The target is a DUF4259 domain-containing protein from Streptomyces.

Target sequence: MESESPFWNDLLKLRDPAWTDPTEAQQRKLTQDVRRLADALGGEIWSRAEEIAELTDMPAARETVIAHAPDRHLATLRALRAVKDAADAAADDTARKAGQIGAGYPQLGRAWNITRQAARLRWPGAVSVISPASNREPRHFEMYGGEARVAFHPEFGGWWWVATAANRKRGEAPEDVTYDTSEEAAAAAGVFLAANTDEGAST

Starting binder: MKRRIEVYHSDLNRLVVEAEPETSFEELKELAEKLAAEFGLRAAELKVREGRNANGELVRVRLFDFENPDGSLLRESITAYVEED

Folding the sequences together gives this model.
């Protein structure tokens, strides 16, 4: 089994832009397809569907009723509402899948032509808080003979740090403190590492 | 309602492991430790935290940071969040 981590990492990266907008021709075809689907469903849900289907020996009368009966057009309008609801449900499922595998709320918002904040309200919990597509990637570093890692903690909506210093002392961010940026958390970790470099000072 | 452990991996979506509603915190802690062991890792218990979540609700949470068996830090972050009721 071949490992292709660099290949798969590059292949699976979120690309920007992720789409090109539909052309005018693509939009016209979509509109036609929606109308066709709604007309077909409208015919199936029409209250007179069976009655009119039984007019096999009067095809002109059947076509006239289909074309001109207001209730037939209301059935098609009801079907168009069903298409709209189906599209909304499909969008919700698609947004949640995209968010689970790496898209952030800015990208979801751009795709749906809404703000990042509106996307968060519409699809709460859809985006993984440890998503590679966000600026929330953890950072590991070594400094002053110790090591630290900063990471985003989704339960509290902020950055936090853990560290093991050169003198083997372990540290972590204070209990009630989170940081707005990874850089702030890294700076706090660095202060801890710098303060704990003395090897013989286990007193 | 079910009790659960939420595990956040830096490269993947969260993993949710559900348990029966009567499951104690100590049993959930043992489950978090077993989950780390399944990856060949250790669960390092961090401080108990009280704070407000994004909805303003008061929450008590214990964090378990996964680390290498020798105690060194992972380059990525794998952290289990276990709510205390």
């Amino acid at each position: 089994m071949e490992s292709e981590s660099p290949f798969w990492n590059d292949l699976l990266k979120l690309r920007d832009p992720a789409w090109t907008d539909p052309t005018e021709a693509q939009q016209r075809k979509l509109t036609q397809d929606v109308r066709r689907l709604a007309d077909a469903l409208g015919g199936e849900i029409w209250s007179r569907a069976e009655e009119i289907a039984e007019l096999t020996d009067m095809p002109a009368a059947r076509e006239t009723v289909i074309a001109h009966a207001p209730d037939r057009h209301l059935a098609t309008l009801r079907a168009l509402r069903a298409v709209k609801d189906a599209a909304d449900a499909a969008a919700d499922d698609t947004a949640r899948k995209a968010g689970q595998i790496g898209a952030g709320y800015p990208q979801l918002g751009r795709a749906w032509n809404i703000t990042r904040q509106a996307a968060r309200l519409r699809w709460p919990g859809a985006v993984s808080v440890i998503s590679p597509a966000s600026n929330r990637e953890p950072r590991h570093f070594e400094m002053y003979g110790g090591e630290a890692r900063v990471a985003f903690h989704p339960e509290f909506g902020g950055w936090w740090w853990v560290a093991t210093a050169a003198n083997r002392k372990r540290g972590e961010a204070p209990e009630d403190v989170t940081y707005d940026t990874s850089e702030e958390a890294a700076a706090a970790a660095g202060v801890f590492l710098a303060a704990n470099t003395d090897e013989g000072a286990s007193t | 309602m079910k009790r659960r452990i939420e595990v956040y991996h830096s490269d993947l979506n969260r993993l949710v492991v559900e348990a029966e509603p009567e499951t104690s915190f100590e049993e959930l802690k043992e489950l978090a430790e077993k989950l780390a062991a399944e990856f060949g890792l250790r669960a390092a218990e961090l401080k108990v935290r009280e704070g407000r979540n994004a909805n303003g609700e008061l929450v008590r949470v214990r964090l378990f940071d996964f680390e290498n068996p020798d105690g060194s830090l992972l380059r990525e972050s794998i952290t289990a969040y276990v709510e205390e009721d």

All structures and outcomes here come from computation, and none has been measured in an experiment.

What happens when the starting binder takes L46→K and E76→K together? Predicted binding is weaker, and the start remains the baseline. The binder's loop residue L46 rests against the target's W160, V162 and E172, while E76, in another loop, only grazes the target's P138 and R149. With both lysines, the binder can no longer be placed reliably. Lost hydrophobic packing or positive charge near R149 could be responsible, but this candidate cannot separate them.

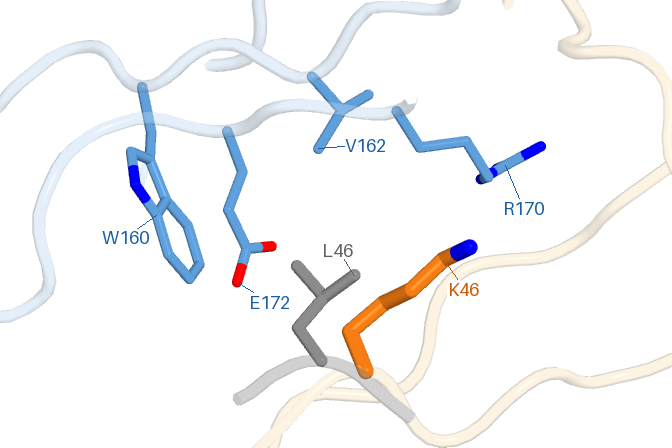
L46→K beside target W160, V162, R170 and E172, with the old side chain gray, the new one orange and target residues blue. Throughout, dashed lines are the polar contacts of just the one model drawn; the discussion ignores those that don't recur across predictions.

How does S77→Y fare? It underperforms in silico and is dropped. The small loop serine fits against the target's P138 and R149, whereas the tyrosine version has no dependable bound structure. There may be too little room here for an aromatic ring.

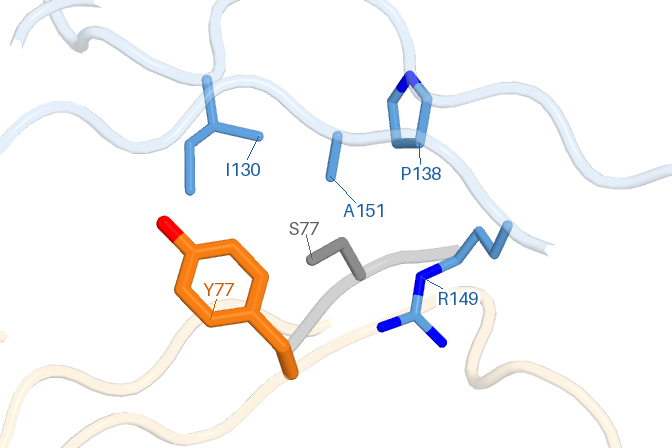
S77→Y laid onto the earlier pose, with target I130, P138, R149 and A151.

What does the charge reversal E50→R do? Predicted affinity increases, making this the new baseline. On the binder's fourth strand, glutamate hardly meets the target's D176, another acid. Arginine lies against D176 and forms a salt bridge and a backbone hydrogen bond with it. The binder shifts, losing the hydrogen bond from its R49 to the target's E175 backbone and the packing of its S77 on target R149, but the matched charges appear to outweigh those losses.

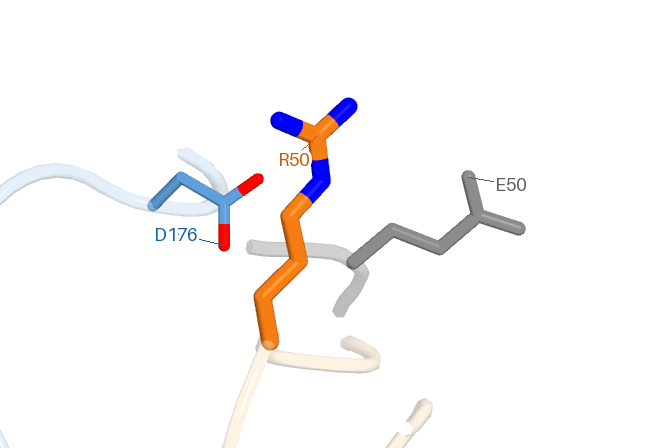
E50→R beside target D176, with the old binder laid onto the new pose.

Does trimming a loop side chain with V48→A matter? The prediction is essentially unchanged, so the baseline stays. Valine and alanine both just brush the target's E175. A salt bridge appears between the binder's R60 and that same glutamate, without a clear benefit.

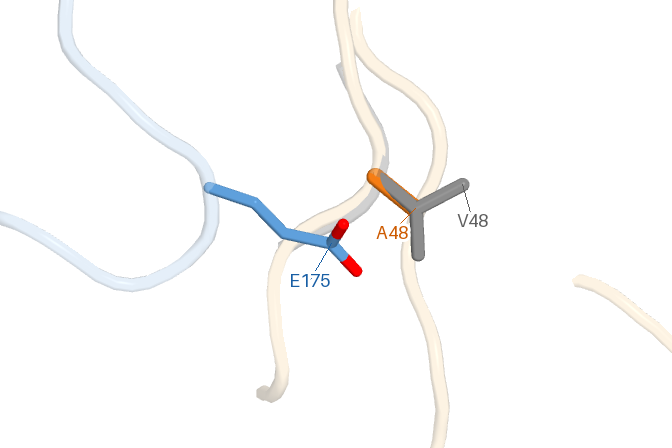
V48→A near target E175.

What if V48→A is paired with L12→G? The pair comes out ahead in the prediction, and both mutations are carried forward. Binder position 12, on the second strand, has no lasting target contact as leucine or glycine, and A48 still only skims the target's E175. Since V48→A alone makes little difference, the glycine or the combination probably matters. The binder repositions, but the contacts do not explain the gain.

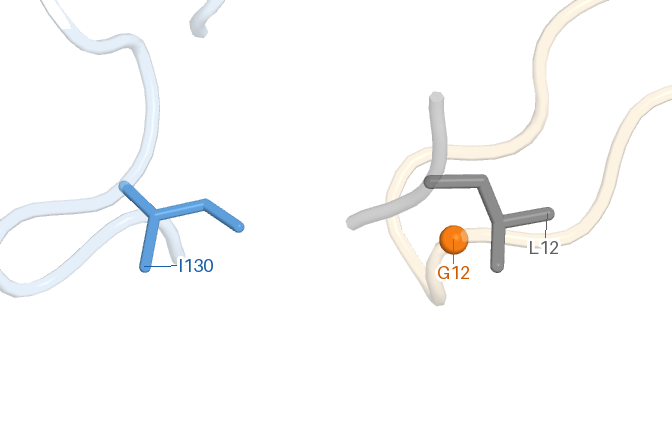
The binder's L12→G, with target I130.

What comes of shortening an acid with E67→D? Predicted affinity decreases, and E67 stays. Either residue reaches from the fifth strand to form a salt bridge with the target's R170. Elsewhere, however, the binder's E76 loses a backbone hydrogen bond it now makes to target R149, and its R52 approaches the like-charged target R96. The shorter side chain may hold its bridge at the expense of the surrounding fit.

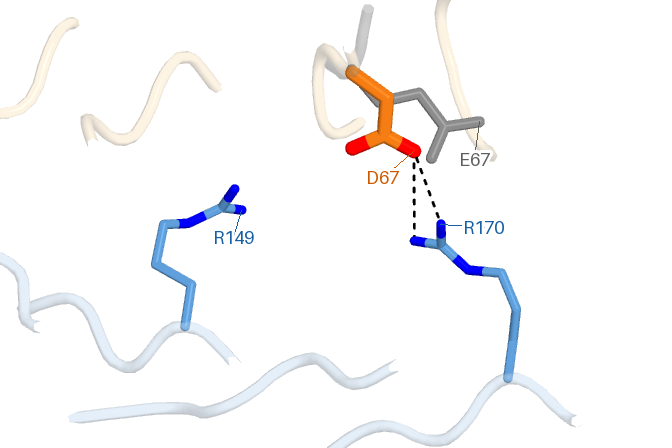
E67→D with target R149 and R170.

How do R50→E and L74→F perform together? This candidate comes out behind in the prediction and is set aside. Back as glutamate, position 50 gives up its salt bridge and backbone hydrogen bond to the target's D176. Loop position 74 keeps its backbone bond to target R149. The binder's R49 regains its bond to the target's E175 backbone, while its R75 leaves target H140. Given the earlier E50→R result, losing D176 is a likely cause, though the phenylalanine may contribute.

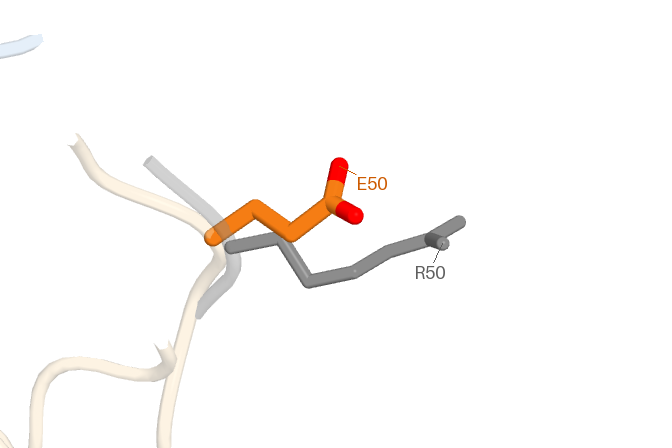
R50→E, with no target residue close enough to be drawn.

What is the effect of K47→H? Predicted binding is about as strong as before, and lysine is retained. Both loop residues lean on the target's E172 and hydrogen bond to it through the backbone, an interaction that needs no particular side chain. Histidine loses contact with target E175, and the binder's L46 slips off target W160, apparently at little cost.

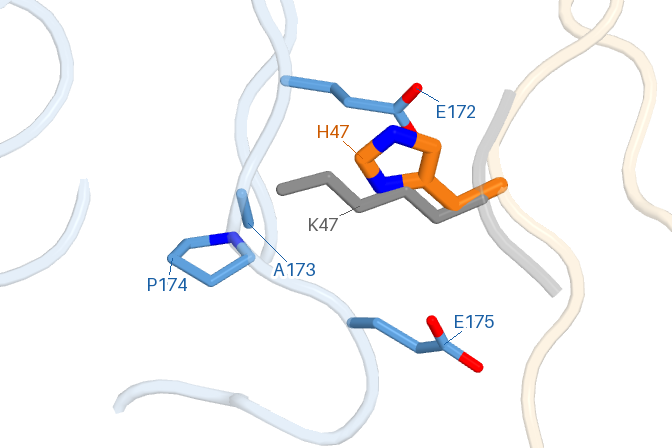
K47→H beside target E172, A173, P174 and E175.

Where does F66→V leave the design? Predicted affinity decreases sharply, so F66 stays. This fifth-strand phenylalanine makes only glancing contact with the target's R149, yet with valine no trustworthy complex emerges. So slight a contact does not explain the loss. The ring may instead support the binder's own structure between D65 and E67, which pair with the target's R149 and R170.

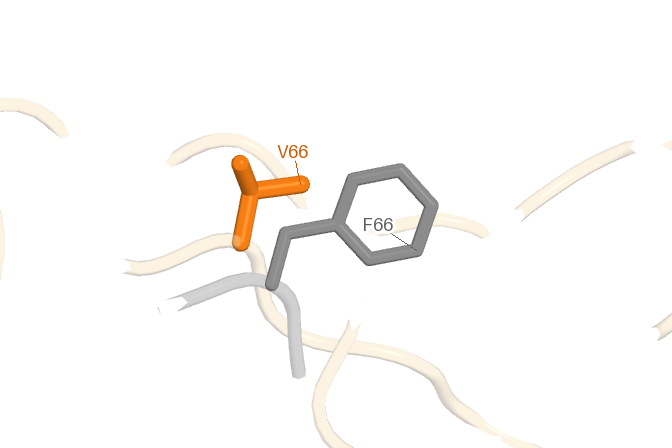
F66→V, with no target residue near enough to show.

What about E76→W? It underperforms badly in silico and is discarded. In the baseline, this loop glutamate makes a backbone hydrogen bond to the target's R149. With tryptophan, the binder's position becomes uncertain. The mutation adds bulk and removes a negative charge near an arginine, and either could unsettle the loop.

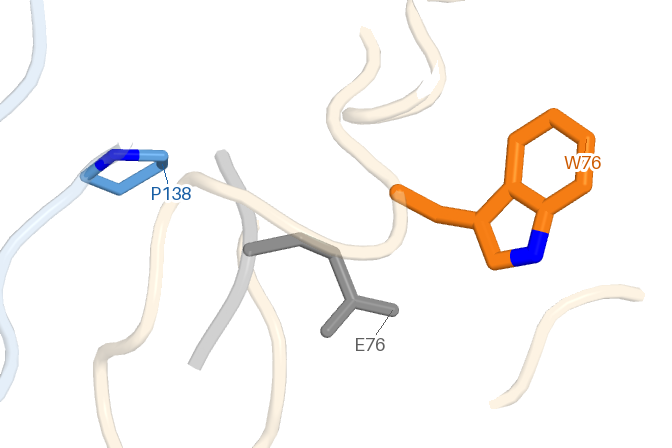
E76→W laid onto the earlier pose, near target P138.

How does the binder respond to F66→M with L73→R? Predicted binding is far weaker, and neither mutation is kept. Methionine, like phenylalanine, scarcely reaches the target's R149. The loop residue L73 nestles against target E147, A148 and V162, with a backbone hydrogen bond to E147. In a shifted pose, arginine keeps most of this and adds hydrogen bonds to target T164 and the A163 backbone, but it loses A148 and brings positive charge close to target R170. That repulsion could outweigh the new bonds, although losing F66 may also hurt.

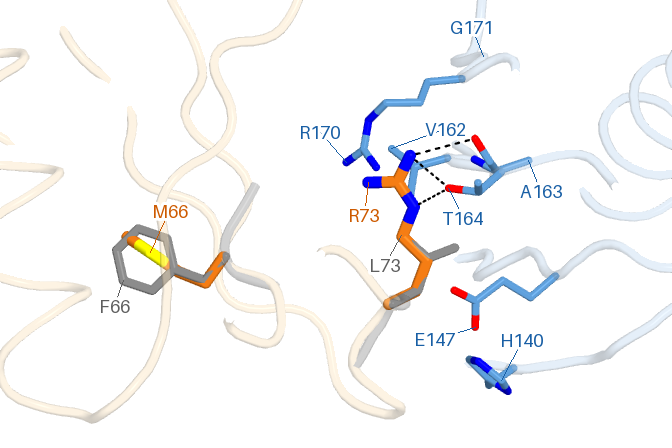
L73→R and F66→M, with target residues including E147, V162, A163, T164 and R170.

Does moving a side-chain branch with L63→I change anything? The candidate outperforms the baseline in silico and replaces it. From the fifth strand, leucine contacts the target's W160, while isoleucine meets both F156 and W160. As the binder resettles, its R49 gains a hydrogen bond to the target's P174 backbone and its L46 leaves W160. Isoleucine's shape seems to suit this aromatic patch better.

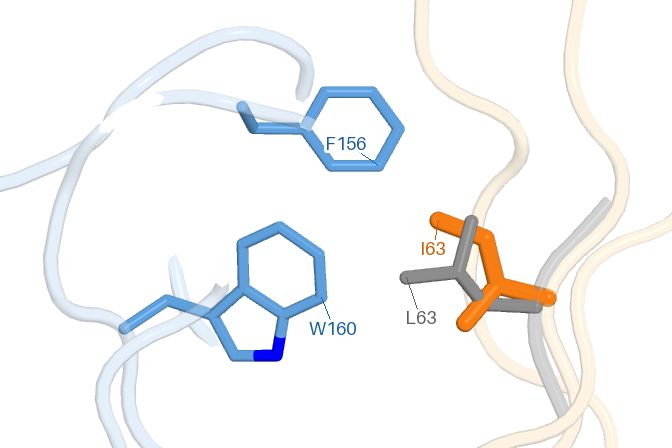
L63→I against target F156 and W160.

What follows from adding a side chain with G51→R? Predicted binding is stronger, and R51 joins the baseline. Glycine on the fourth strand offers the target's F156 almost nothing. Arginine lies against that ring and forms a salt bridge with target E155. Its long stem and charged tip plausibly suit a spot where an aromatic residue adjoins an acid.

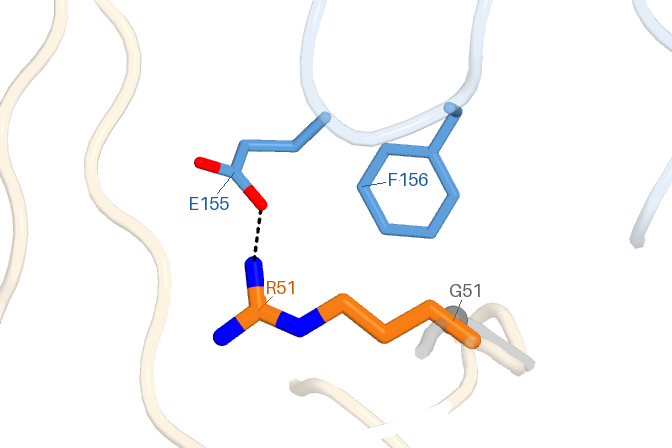
G51→R with target E155 and F156.

How does the more polar V16→S compare? It comes out about level in the prediction and is not adopted. The second-strand valine lightly touches the target's Q100 and I101, and serine has no consistent target contact. Although the pose moves, this marginal contact appears to contribute little.

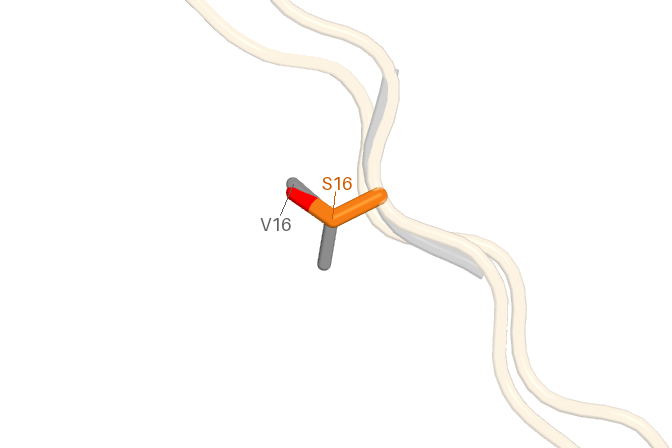
V16→S, with no target residue within drawing range.

What do F39→R and E76→D do in combination? Predicted affinity holds roughly steady, and the baseline is unchanged. On the first helix, position 39 loses a faint contact with the target's W8. D76 merely grazes target P138 and R149, without glutamate's backbone bond to the latter. The binder also shifts: its Y8 trades a hydrogen bond to target E155 for packing on P154, and its G71 loses a backbone bond to target R170. Keeping an acid at 76 may be what makes this tolerable, though compensation by R39 cannot be excluded.

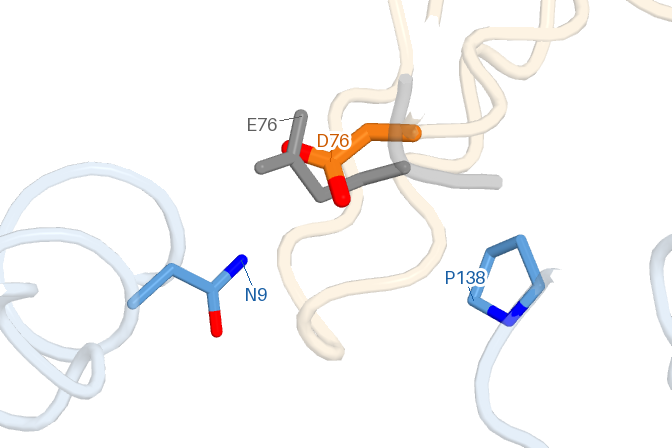
E76→D near target N9 and P138.

And what if the mutation is E76→A? This candidate falls far behind in the prediction, so glutamate stays. Alanine could in principle keep the backbone bond to target R149, but no reliable bound arrangement is found. Bulk alone therefore cannot explain the results at 76. Candidates with alanine, tryptophan or lysine all lose ground while the one with aspartate does not, suggesting that negative charge matters here.

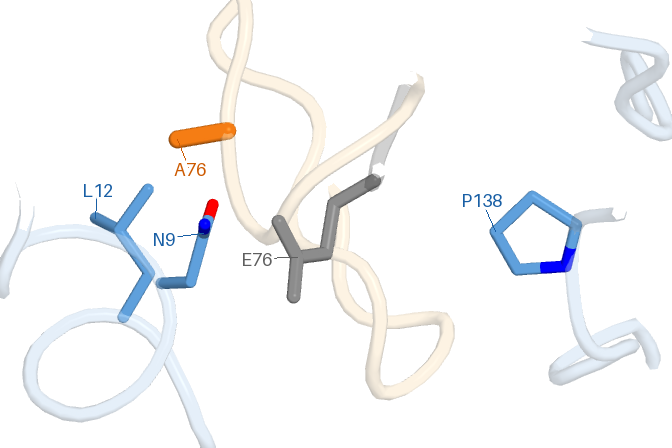
E76→A laid onto the earlier pose, with target N9, L12 and P138.

What difference does R51→K make? The two perform about equally in silico, and arginine remains. Lysine preserves both the salt bridge to target E155 and the packing on F156, while a shift moves the binder's Y8 from its hydrogen bond with E155 onto target P154. Either long, positive side chain seems to serve.

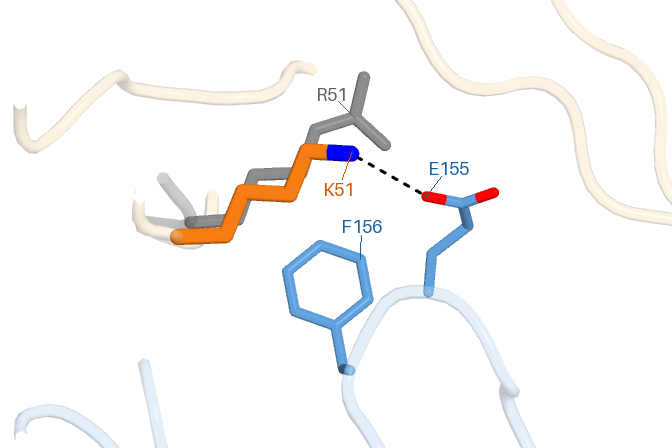
R51→K beside target E155 and F156.

How does K47→H fare now that I63 and R51 are present? Predicted binding is again much the same, and K47 stays. The pose shifts, and histidine keeps the backbone bond to target E172 while touching E172, E175 and now P174. The added contact brings no evident advantage.

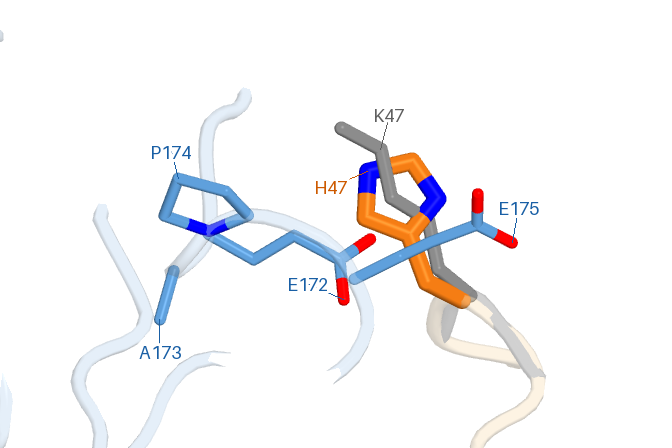
K47→H with target E172, A173, P174 and E175, the old binder laid onto the new pose.

The best design overall carries L12→G, V48→A, E50→R, G51→R and L63→I. It comes out far ahead of the start in the prediction, with a confidently modelled interface.

Final binder: MKRRIEVYHSDGNRLVVEAEPETSFEELKELAEKLAAEFGLRAAELKARRRRNANGELVRVRIFDFENPDGSLLRESITAYVEED

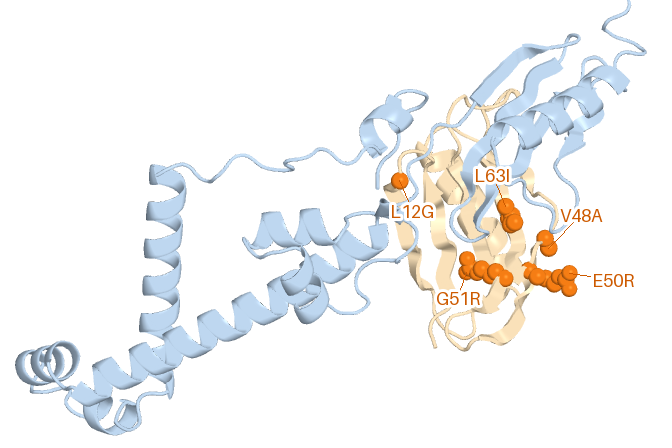
The final complex, with the target pale blue, the binder pale orange and side chains that differ from the start as orange spheres.

Against this target, the predictions favor charges matched patch by patch around a hydrophobic center. The target's acidic D176 and E155 call for long, positive binder side chains: arginine at 50, and arginine or lysine at 51. Its basic R149 and R170 pair with the binder's D65 and E67, with glutamate preferred to aspartate at 67, and an acid is also favored at binder position 76. The target's F156, W160 and V162 take nonpolar packing from the binder's L46, V61, I63 and L73, with isoleucine preferred to leucine at 63. Backbone hydrogen bonds from binder positions 47, 50, 71, 73, 74 and 76 support the interface, as do the binder's Y8 and Y81, which bond to target E155 and H153 respectively.

Binder positions 16, 47 and 48 tolerate the substitutions tried. The predictions argue against a bulky ring at 77, removing the acid at 76, and replacing F66, however little it touches the target. They also caution against positive residues in place of L46 or L73, though that evidence comes only from paired mutations.